Side-chain preferences of a nanobody against a bacterial nucleic acid-binding protein

An arginine stands in the middle of the site considered here, on a bacterial nucleic acid-binding protein. It shares a helix with a glutamine and two lysines, forming a basic stretch beside a largely hydrophobic surface. All structures and binding effects described here are computed, with none measured.

Target: MNVISNAGPLITLSKIGKLCLLKELYGTIVIPEAVQREVVVHGQGAIGAEEVALASWITVQTVINRLAVELLRERLDAGESEAIVLTLESKADLLLMDEAKGRQLSKKHEIQLIGTLGLLVIAKKQGLISQVKPLLDQLVNTGFHMSVELYQTVLSQVDENF

Starting nanobody: QVQLVESGGGLVQAGGSLRLSCAASGSISSFDDIGWYRQAPGKQRELVAVIDSDGDTVYADSVEGRSTISSDNAKNTVYLQLSSLKPEDTAVYYCNAENFYGGSYVLAKDYWGQGTQVTVSS

Numbering is sequential along each chain and follows no antibody scheme. Initially the binder's Asp33, Asp61 and Glu98 pair with the basic helix, while CDR3 covers the hydrophobic surface. Each mutant derives from the incumbent, the best design so far, and substitutions carry forward only if the mutant replaces it.

Changing aspartate 56 to isoleucine in CDR2 is predicted to render the binder less potent at binding the target. Asp56 makes a backbone hydrogen bond to target Gln104, and the mutant cannot be placed reliably. Isoleucine has the same backbone atoms, so its branched side chain may instead disturb the loop's shape.

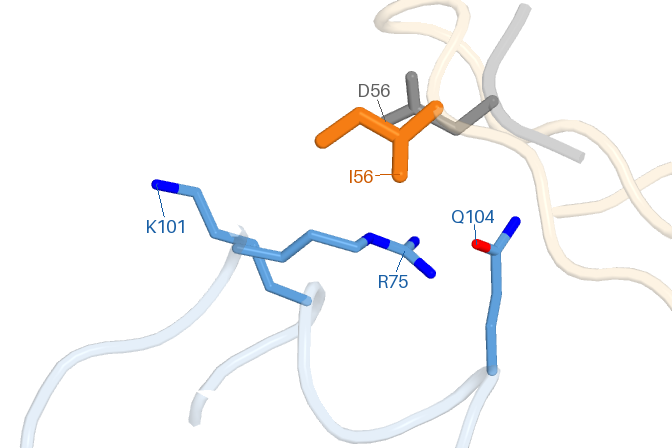
Aspartate 56 (gray) to isoleucine (orange), with target Arg75, Lys101 and Gln104 (blue). Dashes in these pictures mark polar contacts in a single prediction; only those that persist from model to model count as bonds in the text.

If the binder acquires aspartate 33 to glutamate, aspartate 52 to serine and phenylalanine 100 to aspartate, one in each CDR, the modelled complex is less stable. Asp33 forms salt bridges with target Arg103 and Lys107 and a hydrogen bond with Gln104, while Asp52 and Phe100 rest on the same helix. The new pose is uncertain, and the effects cannot be separated.

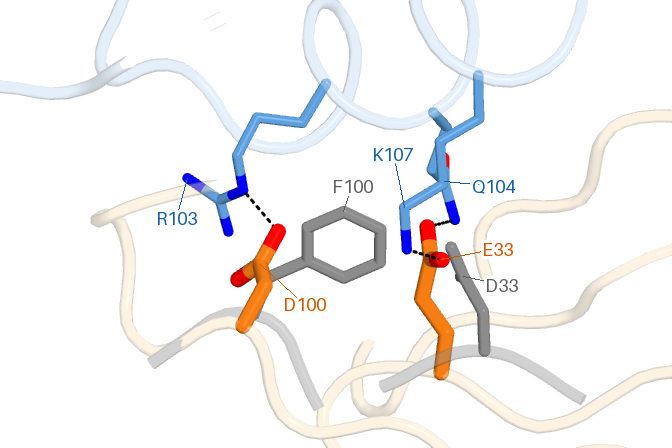
Aspartate 33 to glutamate and phenylalanine 100 to aspartate, with target Arg103, Gln104 and Lys107.

One would expect the mutant combining aspartate 32 to lysine, phenylalanine 100 to lysine and valine 106 to phenylalanine to bind far more weakly than the incumbent. Asp32 in CDR1 and Phe100 both lie near target Arg103, and Val106 in CDR3 meets target Ile114, Gly118 and Ile122. Charge repulsion and crowding are plausible, but no dependable pose confirms either.

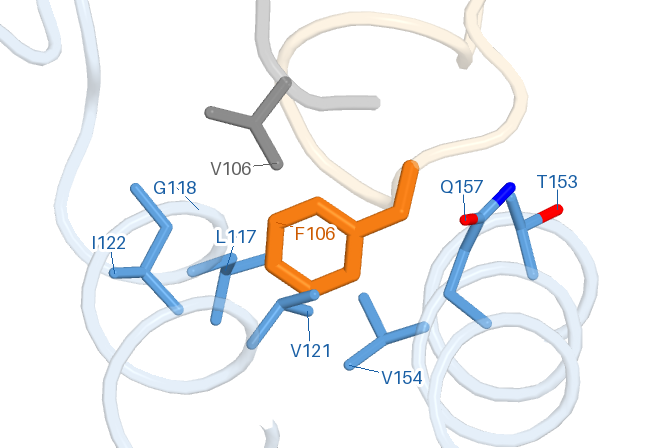
Valine 106 to phenylalanine, with target Leu117, Gly118 and Ile122.

Changing aspartate 33 to valine lowers the binder's predicted potency. The mutant's placement is unresolved, but valine offers neither a charge for target Arg103 and Lys107 nor a side-chain hydrogen bond for Gln104, which probably explains the loss.

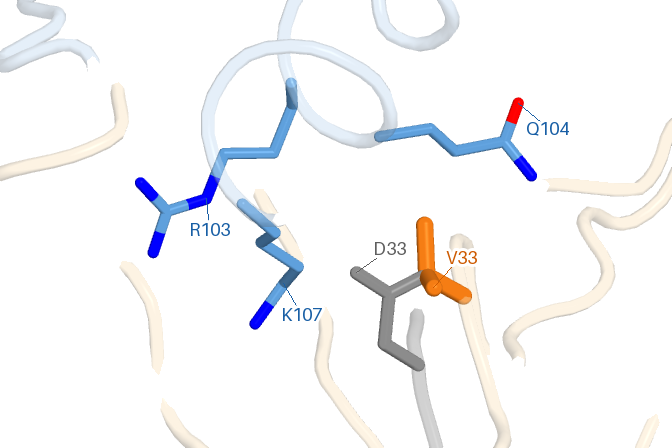
Aspartate 33 to valine, with target Arg103, Gln104 and Lys107.

With glutamate 98 to aspartate, tyrosine 101 to leucine and serine 104 to tryptophan, all in CDR3, the complex is computed to be less stable. Glu98 pairs with target Lys107, Tyr101 covers target Glu149, Leu150 and Thr153, and Ser104 grazes target Gly118. The shorter acid may fall short, or tryptophan may not fit, though no clear pose emerges.

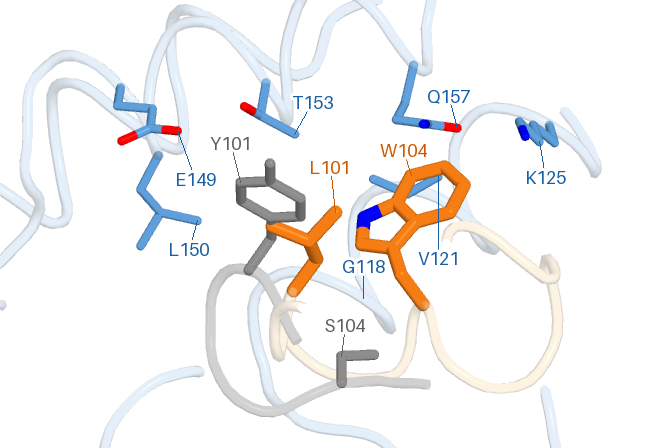
Serine 104 to tryptophan and tyrosine 101 to leucine, with target Gly118, Glu149, Leu150 and Thr153.

The mutant carrying isoleucine 34 to valine, tyrosine 101 to glycine and alanine 108 to isoleucine is expected to bind more tightly, and becomes the incumbent. Within CDR3, Ile108 takes over the tyrosine's place on target Glu149, Leu150 and Thr153. The pose shifts, bringing binder Ser104 against target Leu117 and letting Tyr105 hydrogen-bond to the backbone of target Glu99, while Val106 leaves target Ile122. Position 34 in CDR1 has no lasting contact before or after. Flexible glycine may let the loop settle around the new aliphatic anchor, but no substitution is tested alone.

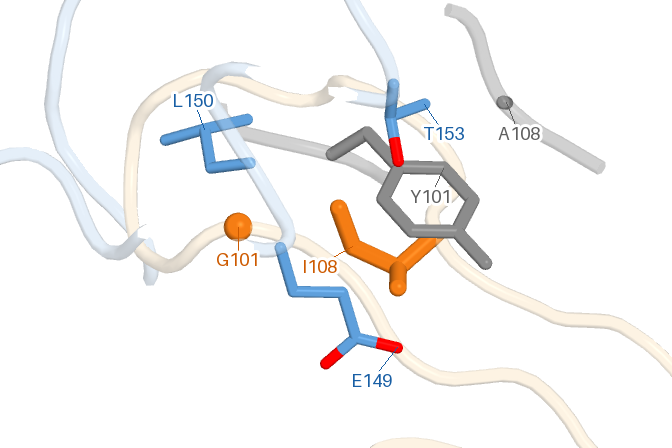
Tyrosine 101 to glycine and alanine 108 to isoleucine, with target Glu149, Leu150 and Thr153.

Changing aspartate 33 to arginine is predicted to make the binder far less potent. No trustworthy pose results, but the charge reversal presumably turns attraction to target Arg103 and Lys107 into repulsion.

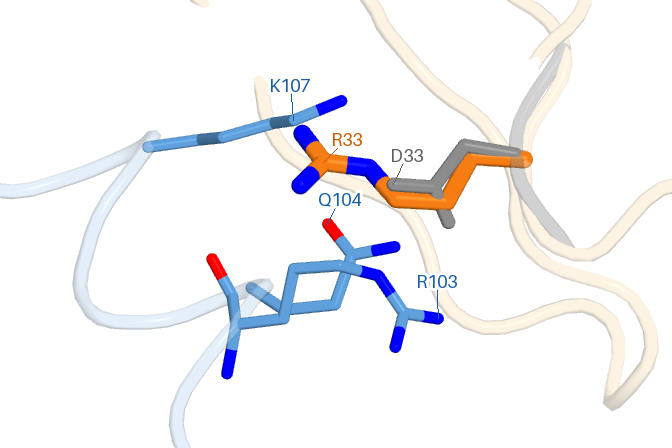
Aspartate 33 to arginine, with target Arg103, Gln104 and Lys107.

Assuming the binder acquires serine 53 to arginine, the modelled complex is about as stable as before, and the incumbent stays. Neither side chain at this CDR2 position steadily engages the target. Hydrogen bonds from Asp33 to target Gln104 and from Tyr59 to target Lys108 disappear without evident cost.

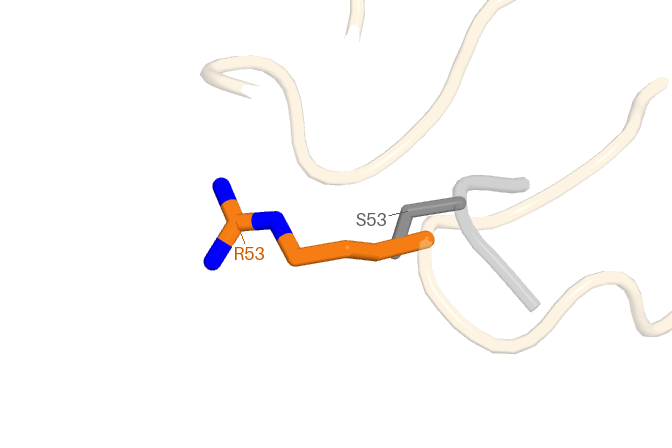
Serine 53 to arginine, with no target residue near enough to draw.

One would expect glycine 101 to lysine, glycine 102 to leucine and tyrosine 105 to leucine together to weaken binding greatly. Besides its hydrogen bond, Tyr105 lies against target Met97, Glu99, Arg103, Leu113 and Ile114, whereas the glycines only skim the surface. The mutant lacks a reliable pose, and either losing the ring or stiffening CDR3 could be responsible.

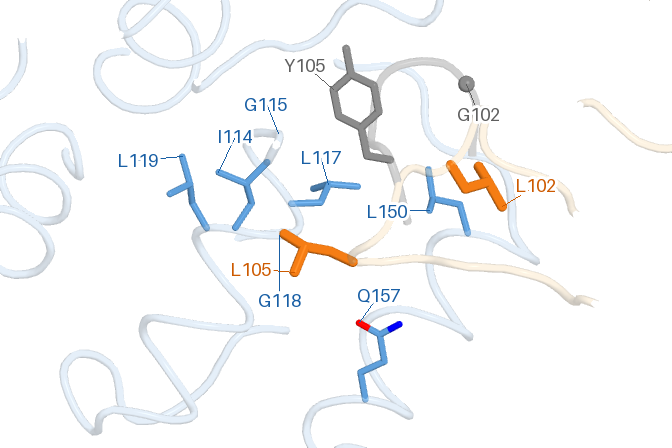
Tyrosine 105 to leucine and glycine 102 to leucine, with target Ile114, Leu117 and Leu150.

Changing serine 104 to valine sharply reduces predicted potency. The residue keeps target Leu117 but exchanges Leu150 for Phe144, and binder Val106 moves from target Thr153 toward Leu117. A bulkier, branched side chain may displace the loop, even in these hydrophobic surroundings.

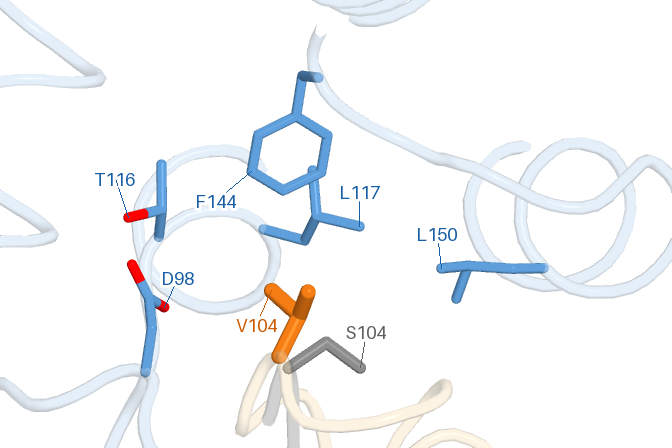
Serine 104 to valine, with target Leu117, Phe144 and Leu150.

With phenylalanine 100 to valine, the complex is computed to be far more stable, and this mutant becomes the incumbent. The ring rested on target Arg103, which valine scarcely reaches. Binder Asp32 now lies against that arginine and makes a backbone hydrogen bond to it, suggesting that the smaller residue lets CDR1 approach. The gain comes even though Asp33 trades its salt bridge with target Lys107 for simple packing and CDR3 gives up some contact.

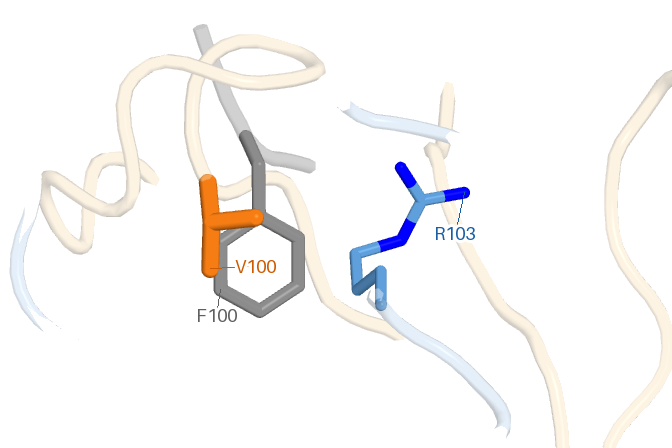
Phenylalanine 100 to valine, with target Arg103.

The threonine 57 to leucine mutant is expected to bind far more weakly than the incumbent. Thr57 only brushes target Gln104, yet with leucine this position and its CDR2 neighbours Val50, Asp52 and Asp56 all lose their hold on that glutamine. Threonine probably supports the loop's conformation.

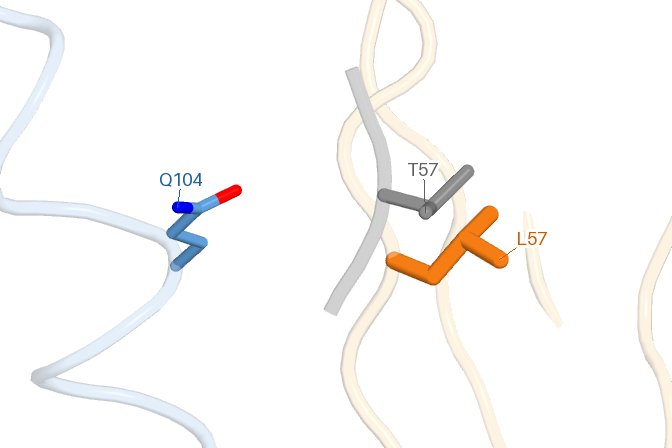
Threonine 57 to leucine, with target Gln104.

Together, tyrosine 59 to asparagine, serine 104 to arginine and tyrosine 105 to phenylalanine are predicted to render the binder far less potent. Asn59 in CDR2 gains a backbone hydrogen bond to target Lys108, and Arg104 reaches target Leu117, Phe144 and the His145 backbone. Phe105 retains the ring's packing but lacks the hydroxyl that bonds to target Glu99. That loss, or bulk at position 104, may outweigh the new contacts.

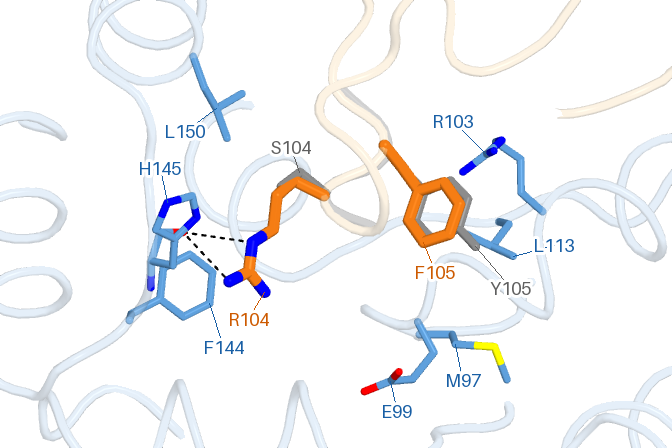
Tyrosine 105 to phenylalanine and serine 104 to arginine, with target Glu99, Arg103, Phe144 and His145.

If the binder acquires isoleucine 51 to phenylalanine in CDR2, the modelled complex is far less stable. Either residue makes only marginal contact with target Gln104, but Asp32 now loses its grip on target Arg103, and Asp33 its packing on target Lys107. The larger ring may push CDR1 out of position.

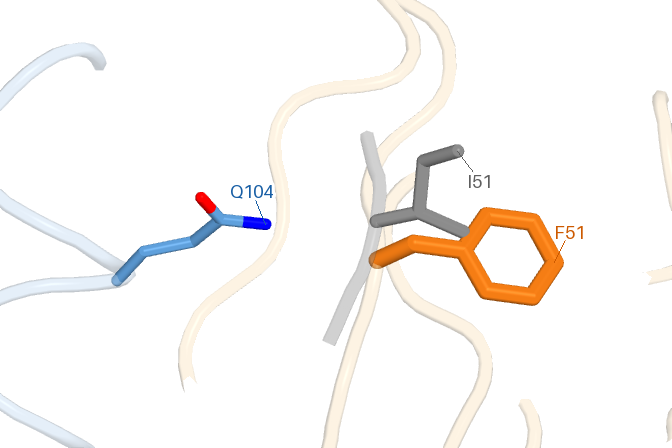
Isoleucine 51 to phenylalanine, with target Gln104.

One would expect the glycine 103 to glutamate mutant to bind much more weakly. Where glycine lightly touches the target's Asp98, Glu99 and Ala100, glutamate presses against them and brings its charge close to Glu99. Repulsion is the likely cause, since this part of CDR3 faces an acidic edge of the site.

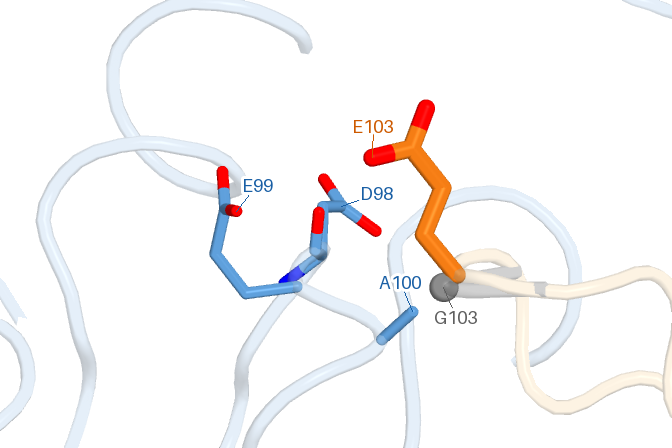
Glycine 103 to glutamate, with target Asp98, Glu99 and Ala100.

Combining tyrosine 59 to arginine, valine 100 to aspartate and valine 106 to leucine greatly lowers predicted potency. The pose shifts, and residue 106 leaves target Leu117, Leu150 and Val154 for Ile114, Val121 and Ile122. Arg59 gains a backbone hydrogen bond to target Lys108, but residue 100 moves away from target Arg103 and Asp32 loses its bond there. The new contacts apparently fail to compensate, though no single substitution can be blamed.

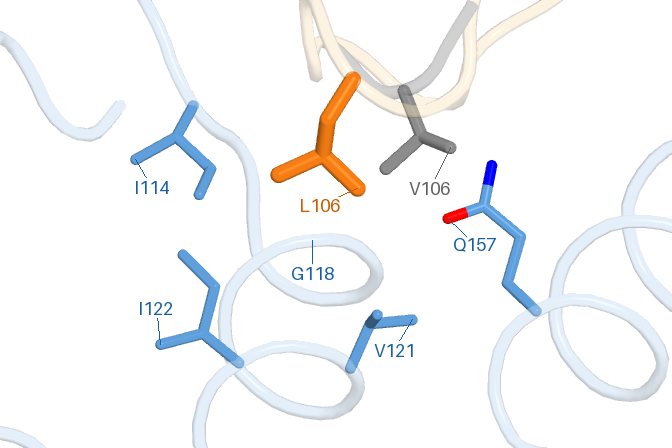
Valine 106 to leucine, with target Ile114, Val121, Ile122 and Gln157.

With aspartate 32 to lysine, valine 58 to threonine and lysine 109 to asparagine, the complex is computed to be far less stable. In the incumbent, Asp32 engages target Arg103, Val58 in CDR2 lies on target Gln104 and Lys108, and Lys109 in CDR3 pairs with target Glu149. Poorer charge matching is a reasonable inference, although the mutant's pose is unsettled.

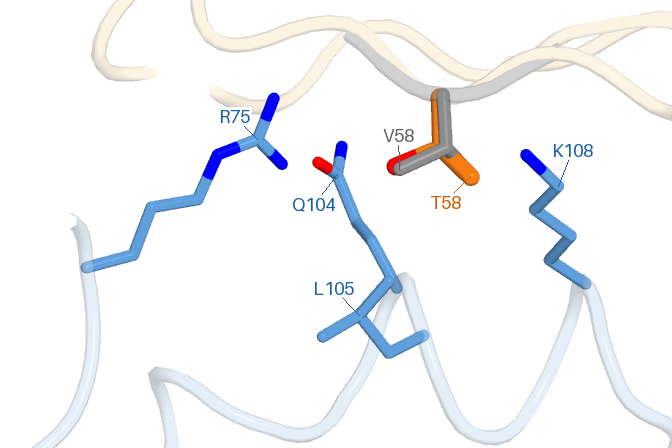
Valine 58 to threonine, with target Gln104, Leu105 and Lys108.

The best design overall carries isoleucine 34 to valine, phenylalanine 100 to valine, tyrosine 101 to glycine and alanine 108 to isoleucine. It has a confidently modelled interface and is predicted to bind far better than the starting nanobody.

Final sequence: QVQLVESGGGLVQAGGSLRLSCAASGSISSFDDVGWYRQAPGKQRELVAVIDSDGDTVYADSVEGRSTISSDNAKNTVYLQLSSLKPEDTAVYYCNAENVGGGSYVLIKDYWGQGTQVTVSS

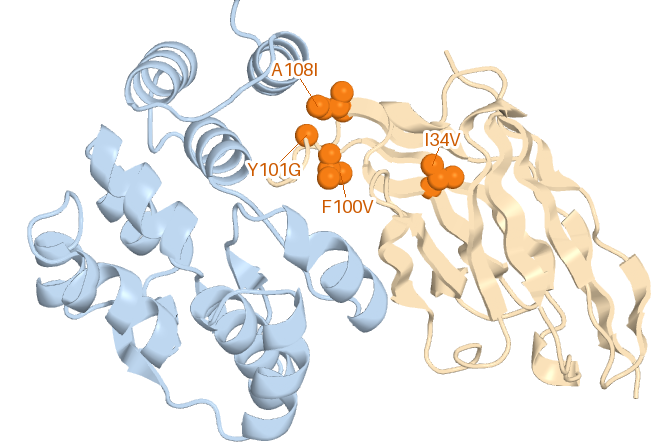
The final complex, with the target pale blue, the binder pale orange and the changed side chains as orange spheres.

The predictions favor a binder that meets the target's basic helix with acids: Asp33 for Arg103, Glu98 for Lys107, and Asp61 and Glu64 for Lys108. They also favor a compact valine at binder position 100, with Asp32 against target Arg103 and CDR2 seated on target Gln104. In CDR3, the preferred arrangement has aliphatic Val106 and Ile108 around target Leu150, Tyr105 offering its ring and hydroxyl to target Glu99, and Lys109 opposite target Glu149, with small residues from 101 to 104. They argue against valine or arginine at binder position 33, an acid at 103, added bulk at 104, and larger side chains at 51 and 57, which hardly touch the target but appear to position the residues that do.